A nanobody against a Sphingobacterium acetyltransferase

The target was a GCN5 family acetyltransferase from Sphingobacterium, possibly a single domain of it: MLQYLTDDQIKAKLRLGKSEEQWLGYVQEDDYIILKWLRIDREEDKSFSVVYFESFDEGNEDFMDIYAFSLVDPDKPFGVIHIFPGIVDALEFANFTYKASSHRYISAGMIQEEYRDYMER

The binder was a nanobody of 116 residues, which started as: QVQLVESGGGLVQPGGRLRLSCAASGFDFGGAALQWYRQSPGTERELVAAILGSGSLTDYGDSVKGRFTISRDNAKTTVYLEMNSLKPEDTATYYCSANPPESQYWGRGTQVTVSS

The predicted pose of the binder on its target:
């Protein structure tokens, strides 16, 4: 069952080095769909990354591993990476730039539940 | 080619004023989040000020609130830091950072020294 993190949980988990993710939606093109999502990680040097992904929708009921989907931009094989010294910097940037909501972050790995909900639409 | 070039640093007395500029080129400046950071030797880099969107959302480090003002001029593709009531603890290298949706860029820094 999908559970969104509270504001306090988001910050506490990031300080402990636990990654967070957020589904940002999709864009329908002529013959394909682009999925949009992001991840926030604590780096080894104690900075924080915001990584933005645009993936082709390559899943079905038997294959929902969004991490295995092909990224749209081959020049950015690890997504679009932004590095910030602080947690607040990273969260405000994600909200401003990618319209991330403070109420829709999930633990890393649970993004597959967002994809499942999208598939059932 | 992306460039971020800081200027306006220098030596100033306590209580003085400086205005830093960061001239940007090579990316979509209007869509970028812009920041000033600073770092003294032996310390971690810290946020000084951030300006998001067209300028309606700003944030400041606790130690500079009320003394520093960030602004942007999209026509000149430049971000500014007005520094008032300068203190010796403001001595640092000041870096601008630009974060358009597609990438992150850093300037090379400009030195500010506050000393009598």
């Amino acid at each position: 069952m999908l559970q969104y993190l509270t504001d306090d949980q988001i910050k506490a988990k990031l300080r402990l080095g636990k990654s967070e993710e957020q589904w940002l939606g999709y864009v329908q093109e002529d013959d394909y769909i682009i999925l949009k999502w992001l991840r926030i990680d604590r780096e080894e040097d104690k900075s924080f990354s915001v990584v933005y992904f645009e993936s082709f929708d390559e899943g079905n009921e038997d294959f929902m591993d969004i991490y295995a989907f092909s990224l749209v931009d081959p020049d950015k094989p690890f997504g679009v990476i932004h590095i910030f010294p602080g947690i607040v910097d990273a969260l405000e940037f994600a909200n401003f730039t990618y319209k991330a909501s403070s109420h829709r972050y999930i633990s890393a790995g649970m993004i597959q539940e967002e994809y499942r909900d999208y598939m059932e639409r | 080619q992306v460039q971020l070039v800081e200027s306006g640093g220098g030596l100033v007395q306590p209580g003085g004023r400086l205005r830093l500029s960061c001239a940007a080129s090579g990316f979509d400046f209007g869509g970028a989040a812009l920041q000033w950071y600073r770092q003294s030797p032996g310390t971690e880099r810290e946020l000084v000020a951030a300006i998001l969107g067209s300028g309606s959302l700003t944030d400041y480090g606790d130690s500079v609130k009320g003394r520093f003002t960030i602004s942007r001029d999209n026509a000149k593709t430049t971000v500014y830091l007005e520094m008032n009531s300068l203190k010796p603890e403001d001595t640092a290298t000041y870096y601008c950072s630009a974060n358009p949706p597609e990438s992150q860029y850093w300037g090379r820094g400009t030195q500010v020294t506050v000393s009598s």

The site on the target comprised a strand from Val80 to Phe84, a loop containing Pro85, and a helix carrying Asp89, Glu92 and the aromatic residues Phe93, Phe96 and Tyr98. Numbering is sequential along each chain and follows no antibody scheme. All structures and outcomes here were computed by a structure prediction model, and none was measured.

At the start, the binder's Ala33 in CDR1 and Leu52 in CDR2 lay against the helix, and its framework Tyr37 against Pro85. In CDR3, Asn99 and Gln104 hydrogen-bonded to the target's strand, while Pro101 rested on Thr97. Each step was made on the best design so far, the template, which changed only when a variant beat it.

Bearing G31I/A33F/N99S/S103A, the binder of the first step was predicted to bind more strongly, and it became the template. Ala33 had touched the target's Phe93 and Phe96, whereas Phe33 lay against Phe84, Glu92 and Phe93, a natural setting for an aromatic ring. Ser99 stayed against His82 and Phe93 without Asn99's hydrogen bond. The backbones of the binder's Ala103 and Pro100 now bonded to His82, and its Gln35 met Phe84. Ile31, like the glycine, only grazed Phe96. No single replacement could be credited.

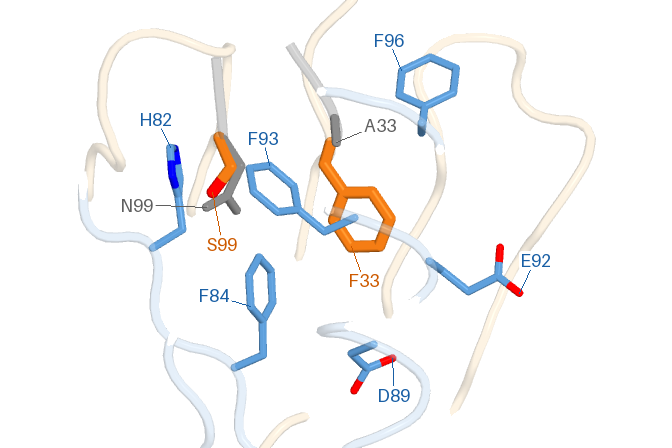
A33F and N99S near the target's His82, Phe84 and Phe93, with old side chains gray, new ones orange and target residues blue. Dashes in these pictures mark polar contacts in a single prediction; the text goes by what most predictions agree on, which may be fewer bonds.

Next to the template, the D28T/L52N variant was predicted to bind about equally well, and it was not kept. Binder position 28 made no steady contact either way. In CDR2, Asn52 traded leucine's contact with the target's Phe96 for a hydrogen bond to Glu92. The binder's Leu47 gained Phe84, and Ala50 and Asp59 gained Pro85, while Pro100 lost its bond to His82. The gains and losses apparently cancelled.

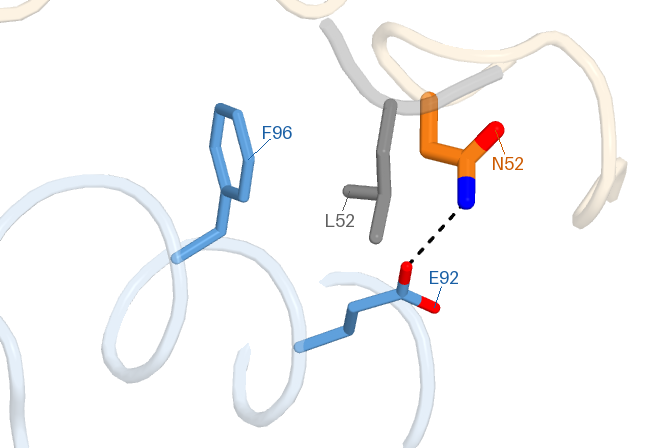
L52N beside the target's Glu92 and Phe96.

What G53F/S99E did to predicted binding was weaken it greatly. Gly53 in CDR2 had brushed the target's Phe96, and Ser99 had fitted against His82 and Phe93. The variant could not be placed with confidence, so there were no new contacts to read. A long, charged glutamate among those rings seemed a likely burden, though the bulk at 53 may also have mattered.

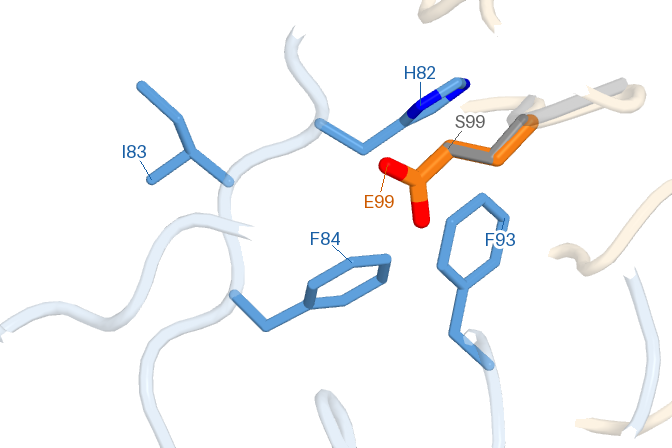
S99E, overlaid on the template's pose, near the target's His82, Phe84 and Phe93.

For modelled binding, D59N/P100S/E102Q/A103K was highly detrimental. The binder's Asp59 had sat near the target's Asp89, so removing its charge might have eased a repulsion. But Pro100 and Ala103 had both bonded to His82 through their backbones, and Glu102 had skimmed Lys76 and Val80. No reliable pose emerged, and a disturbed CDR3 could have masked any benefit at 59.

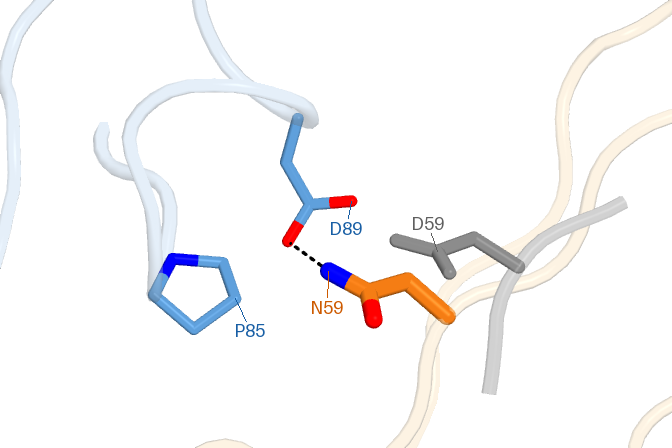
D59N near the target's Pro85 and Asp89.

For the I31L/L57F/D59E/Q104N variant, we expected much weaker binding than the template's. Gln104 had touched the target's His82 and bonded to the Ile83 backbone, which asparagine, one carbon shorter, might not reach. Glu59 retained the negative charge that had faced Asp89, Phe57 added bulk where leucine had met Glu92, and Leu31 altered a marginal contact with Phe96. With the placement uncertain, these remained possibilities.

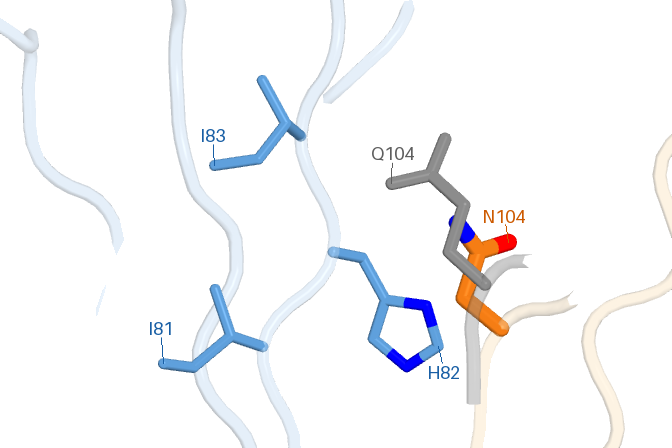
Q104N beside the target's Ile81, His82 and Ile83.

The model gave I31E/L52S/E102Y/A103G severely impaired binding and no dependable pose. The binder's Ile31 and Leu52 had both been near the target's Phe96, and a charged or small polar group would cover that ring poorly. Yet asparagine had been tolerated at 52, so losing leucine was not a sufficient explanation. Gly103 may have loosened the backbone that bonded to His82, while Tyr102 put a ring where glutamate had made only faint contact.

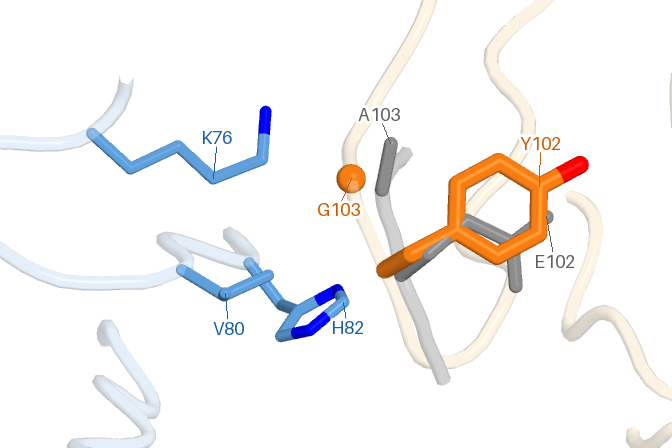
A103G and E102Y near the target's Lys76, Val80 and His82.

With F33R/G53L, the binder was predicted to bind far less strongly. Phe33 had nestled among the target's Phe84, Glu92 and Phe93. Arginine could in principle pair with Glu92, but it would bring a charge into largely aromatic surroundings. Leu53 added bulk where glycine had brushed Phe96. The model found no convincing arrangement, and either replacement could have been responsible.

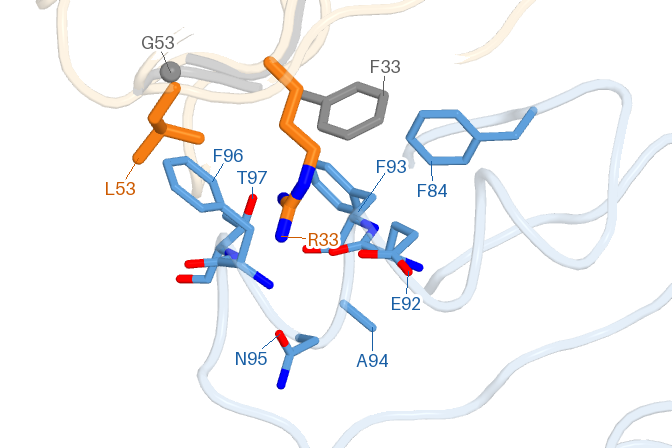
F33R and G53L, overlaid on the template's pose, near the target's Phe84, Glu92, Phe93 and Phe96.

Compared with the template, S99K/P101A bound much worse in the prediction, again without a settled pose. Lysine, like glutamate earlier, put a long side chain where Ser99 had met the target's His82 and Phe93, which hinted that size mattered more than the sign of the charge. Alanine also removed the Pro101 ring, which had rested on Thr97 and probably steadied the backbone bond to Tyr98.

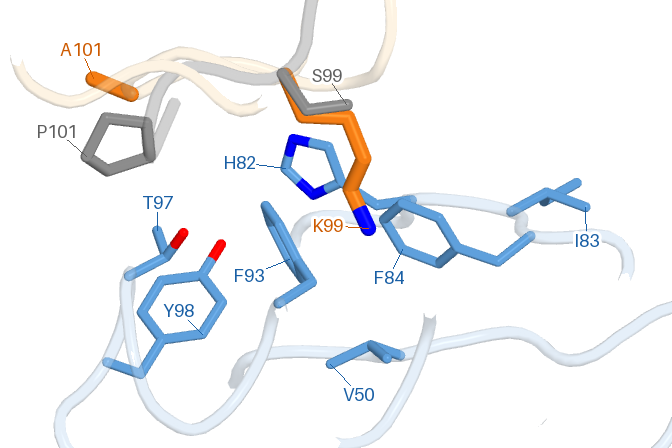
P101A and S99K, overlaid on the template's pose, near the target's His82, Phe93, Thr97 and Tyr98.

The computed effect of L52I/Q104T was to weaken binding, although less drastically. Isoleucine kept the hydrophobic character of the binder's Leu52, which had lain on the target's Phe96, but branched closer to the backbone. Threonine was probably too short to reproduce Gln104's bond to Ile83. The pose was too uncertain to check either idea, and the first step's design remained the template.

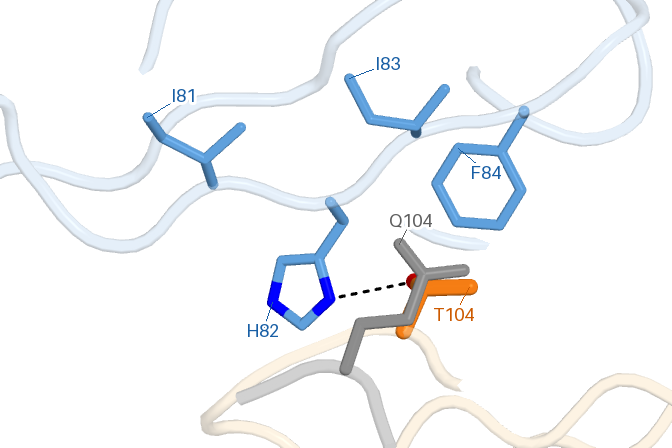
Q104T beside the target's strand from Ile81 to Phe84.

For predicted binding, L52N/G53P was highly beneficial, and this variant became the template. Pro53 settled against the target's Phe96, taking over from Leu52, while Asn52 only brushed Glu92. The binder's Leu47, Ala50 and Leu57 gained contacts with Phe84, Pro85 and Val88, respectively, though Gln35's packing on Phe84 and Pro100's bond to His82 were lost. Since L52N had made little difference alongside D28T, proline was the likelier source of the gain, perhaps in concert with Asn52. Its compact ring suits an aromatic face and may also have stiffened CDR2.

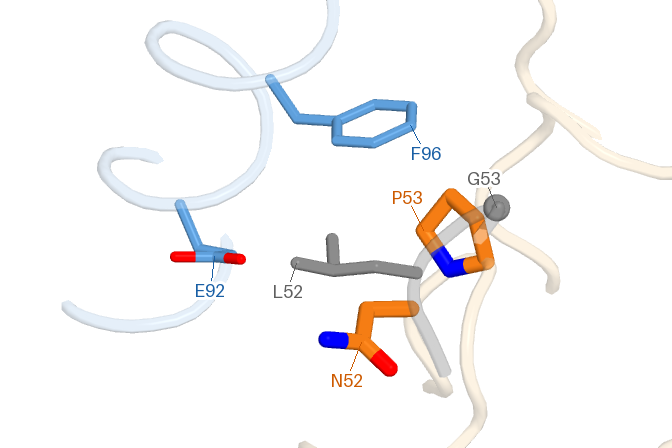
L52N and G53P beside the target's Glu92 and Phe96.

We expected N52K/S99M/P100Y/P101T to bind far more weakly than this new template. There, Ser99 hydrogen-bonded to the target's His82 and touched Phe93, and methionine offered greater length without the hydroxyl. Replacing Pro100, at the edge of His82, and Pro101, on Thr97, may have unsettled CDR3. Lys52 might have paired with Glu92, but no credible pose emerged to show it.

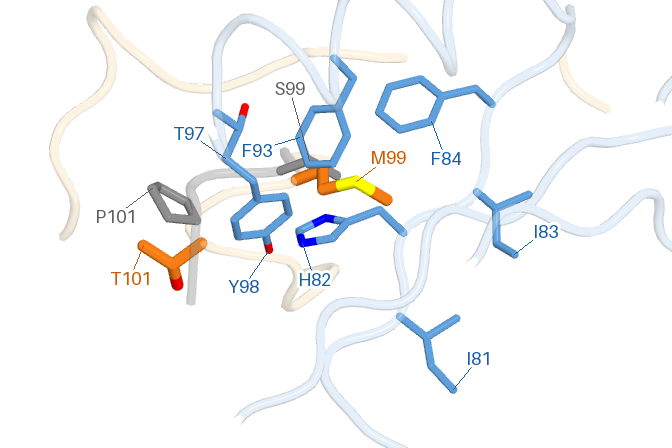
S99M and P101T, overlaid on the template's pose, near the target's His82, Phe93, Thr97 and Tyr98.

For A50R/P101N, the model returned badly impaired binding and could not position the nanobody reliably. Ala50 in CDR2 had lain against the target's Pro85, where arginine may have lacked room despite the nearby acidic Asp89. Asn101 again took away the proline that had met Thr97 and Tyr98. The two effects could not be separated.

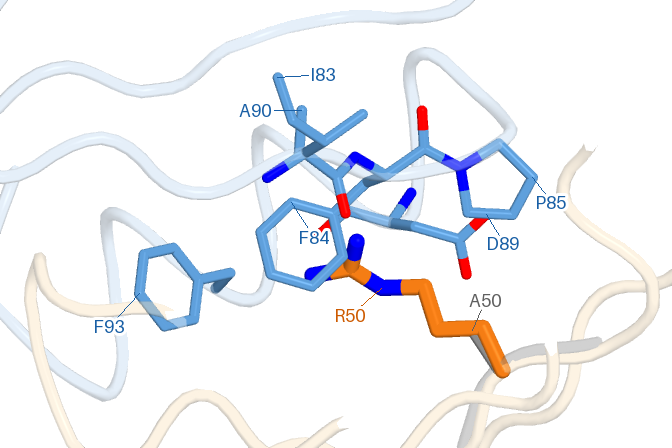
A50R, overlaid on the template's pose, near the target's Phe84, Pro85 and Asp89.

Carrying S54D/E102Y, the binder was predicted to bind less strongly. Position 54 in CDR2 stayed clear of the target. Glu102 had only skimmed Lys76 and Val80, whereas Tyr102 packed against the target's Tyr52 and Tyr98 and made a backbone hydrogen bond to the latter. The binder's Asn52 also gained contact with Glu92. However, Pro101 lost its own bond to Tyr98, and both Tyr37 and Gln104 lost theirs to the Ile83 backbone. The new aromatic contacts apparently did not repay those losses.

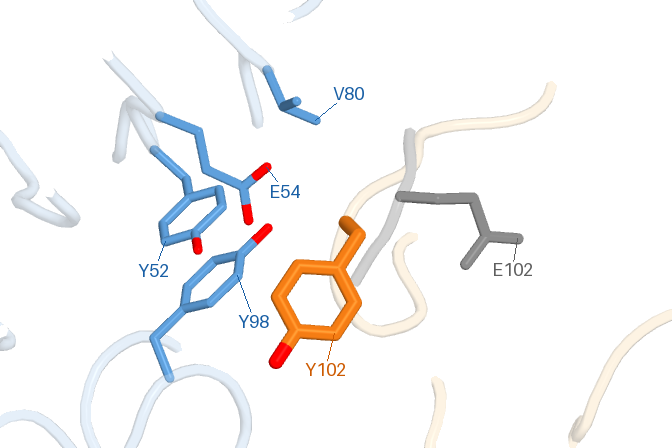
E102Y near the target's Tyr52, Val80 and Tyr98.

Set against the template, P53S/Q104R was predicted to bind much worse, with no trustworthy pose. Serine gave up the ring that had covered the target's Phe96. Arginine can donate hydrogen bonds, but its length and charge may have prevented it from meeting the Ile83 backbone as Gln104 had. Both ends of the interface were thus altered at once.

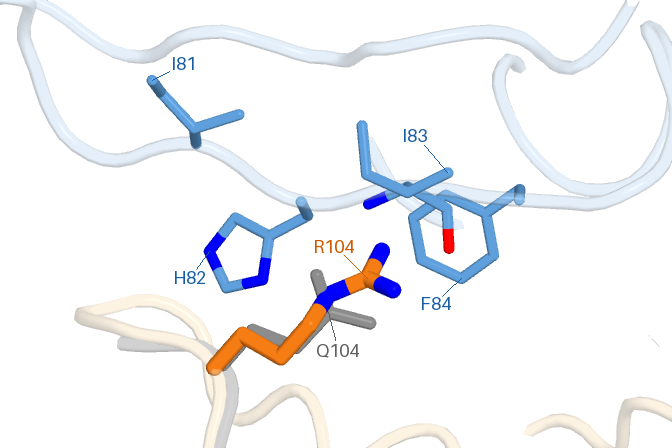
Q104R, overlaid on the template's pose, beside the target's strand from Ile81 to Phe84.

What F33Y/P53L did in the model was weaken binding sharply. Tyr33 kept phenylalanine's contacts with the target's Phe84, Glu92 and Phe93, and added hydrogen bonds to Glu92 and to the helix backbone there and at Phe93. But it no longer packed against Phe96, and Leu53, unlike proline, had no steady contact at all. Uncovering Phe96, or burying a hydroxyl, plausibly cost more than the new bonds returned.

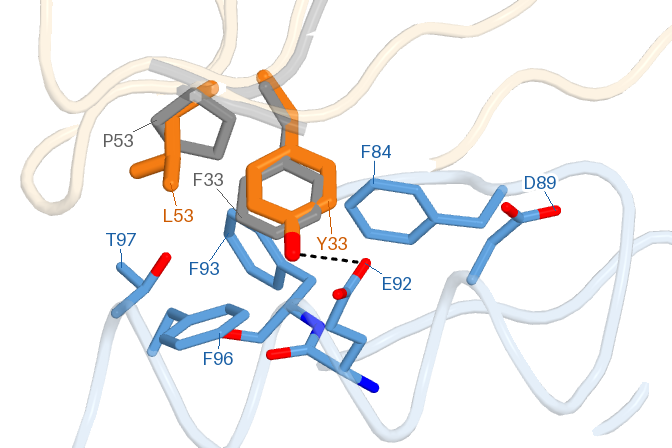
F33Y and P53L near the target's Phe84, Glu92, Phe93 and Phe96.

For computed binding, I31F/F33V/Q35I/P101S was strongly detrimental and left the pose unresolved. In the template, the binder's Ile31 leaned on the target's Phe96, Phe33 spanned Phe84 and the helix, and Gln35 grazed Ile83 and Phe84. Valine was probably too small to fill in for Phe33, and added hydrophobic character at 31 and 35 did not rescue the variant. Ser101 also removed the proline from Thr97.

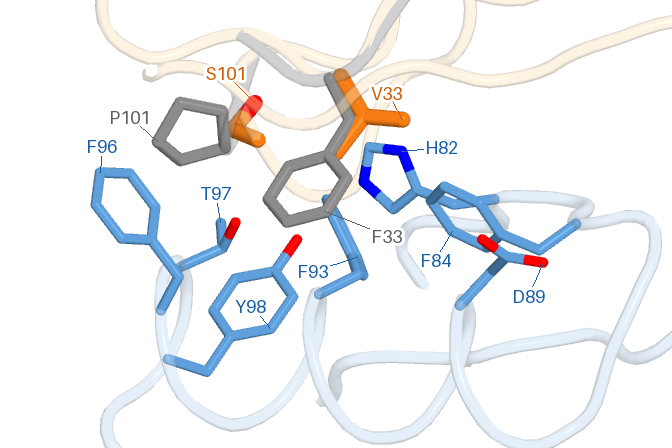
F33V and P101S, overlaid on the template's pose, near the target's Phe84, Phe93, Phe96 and Thr97.

For S99Q/P101I/A103L/Q104Y, we expected binding far weaker than the template's. Every replacement enlarged a CDR3 residue: Ser99 against the target's His82 and Phe93, Pro101 against Thr97, Ala103 at the fringe of Lys76, Val80 and His82, and Gln104 at Ile83. Crowding along the strand was a reasonable guess, but the model offered no firm pose to support it.

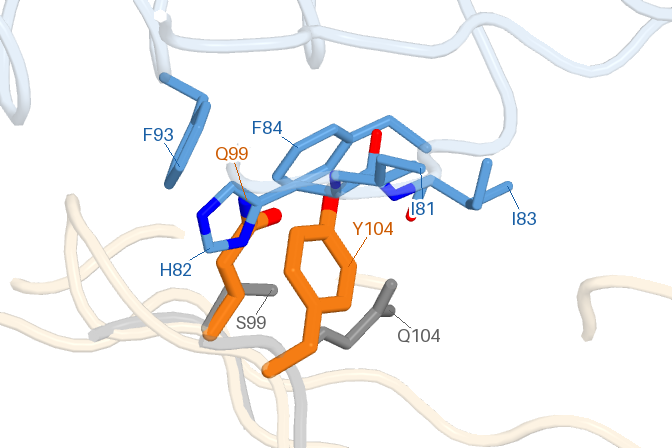
Q104Y and S99Q, overlaid on the template's pose, near the target's His82, Ile83 and Phe93.

The best design overall came from the tenth step and carried G31I/A33F/L52N/G53P/N99S/S103A. It was predicted to bind far better than the starting nanobody, with moderate confidence in its interface. Its sequence was: QVQLVESGGGLVQPGGRLRLSCAASGFDFGIAFLQWYRQSPGTERELVAAINPSGSLTDYGDSVKGRFTISRDNAKTTVYLEMNSLKPEDTATYYCSASPPEAQYWGRGTQVTVSS

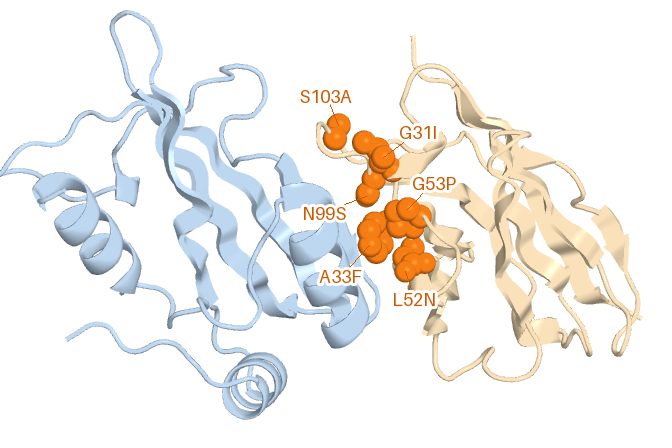
The final complex, with the target pale blue, the binder pale orange and side chains that differ from the start as orange spheres.

Taken together, the predictions favored nonpolar cover for the target's Phe84, Phe93 and Phe96, supplied by the binder's Phe33, Pro53 and Ile31, with Leu47 and a small Ala50 against Pro85, and Leu57 against Val88. Along the strand they favored well-fitted hydrogen-bonding side chains: a short Ser99 for the target's His82, and Tyr37 and Gln104 for the Ile83 backbone. Pro101 held the contact with Thr97 and Tyr98. The binder's Asp59 and Glu44 still sat near like charges, the target's Asp89 and Asp45, and whether relieving these would help stayed open.

Since every step changed several residues, the individual preferences were inferences. With that caution, the predictions argued against long side chains at binder position 99, against giving up Phe33, Pro53, Pro101 or Gln104, and against new contacts that came at the expense of covering the target's Phe96 or bonding to its Ile83 backbone.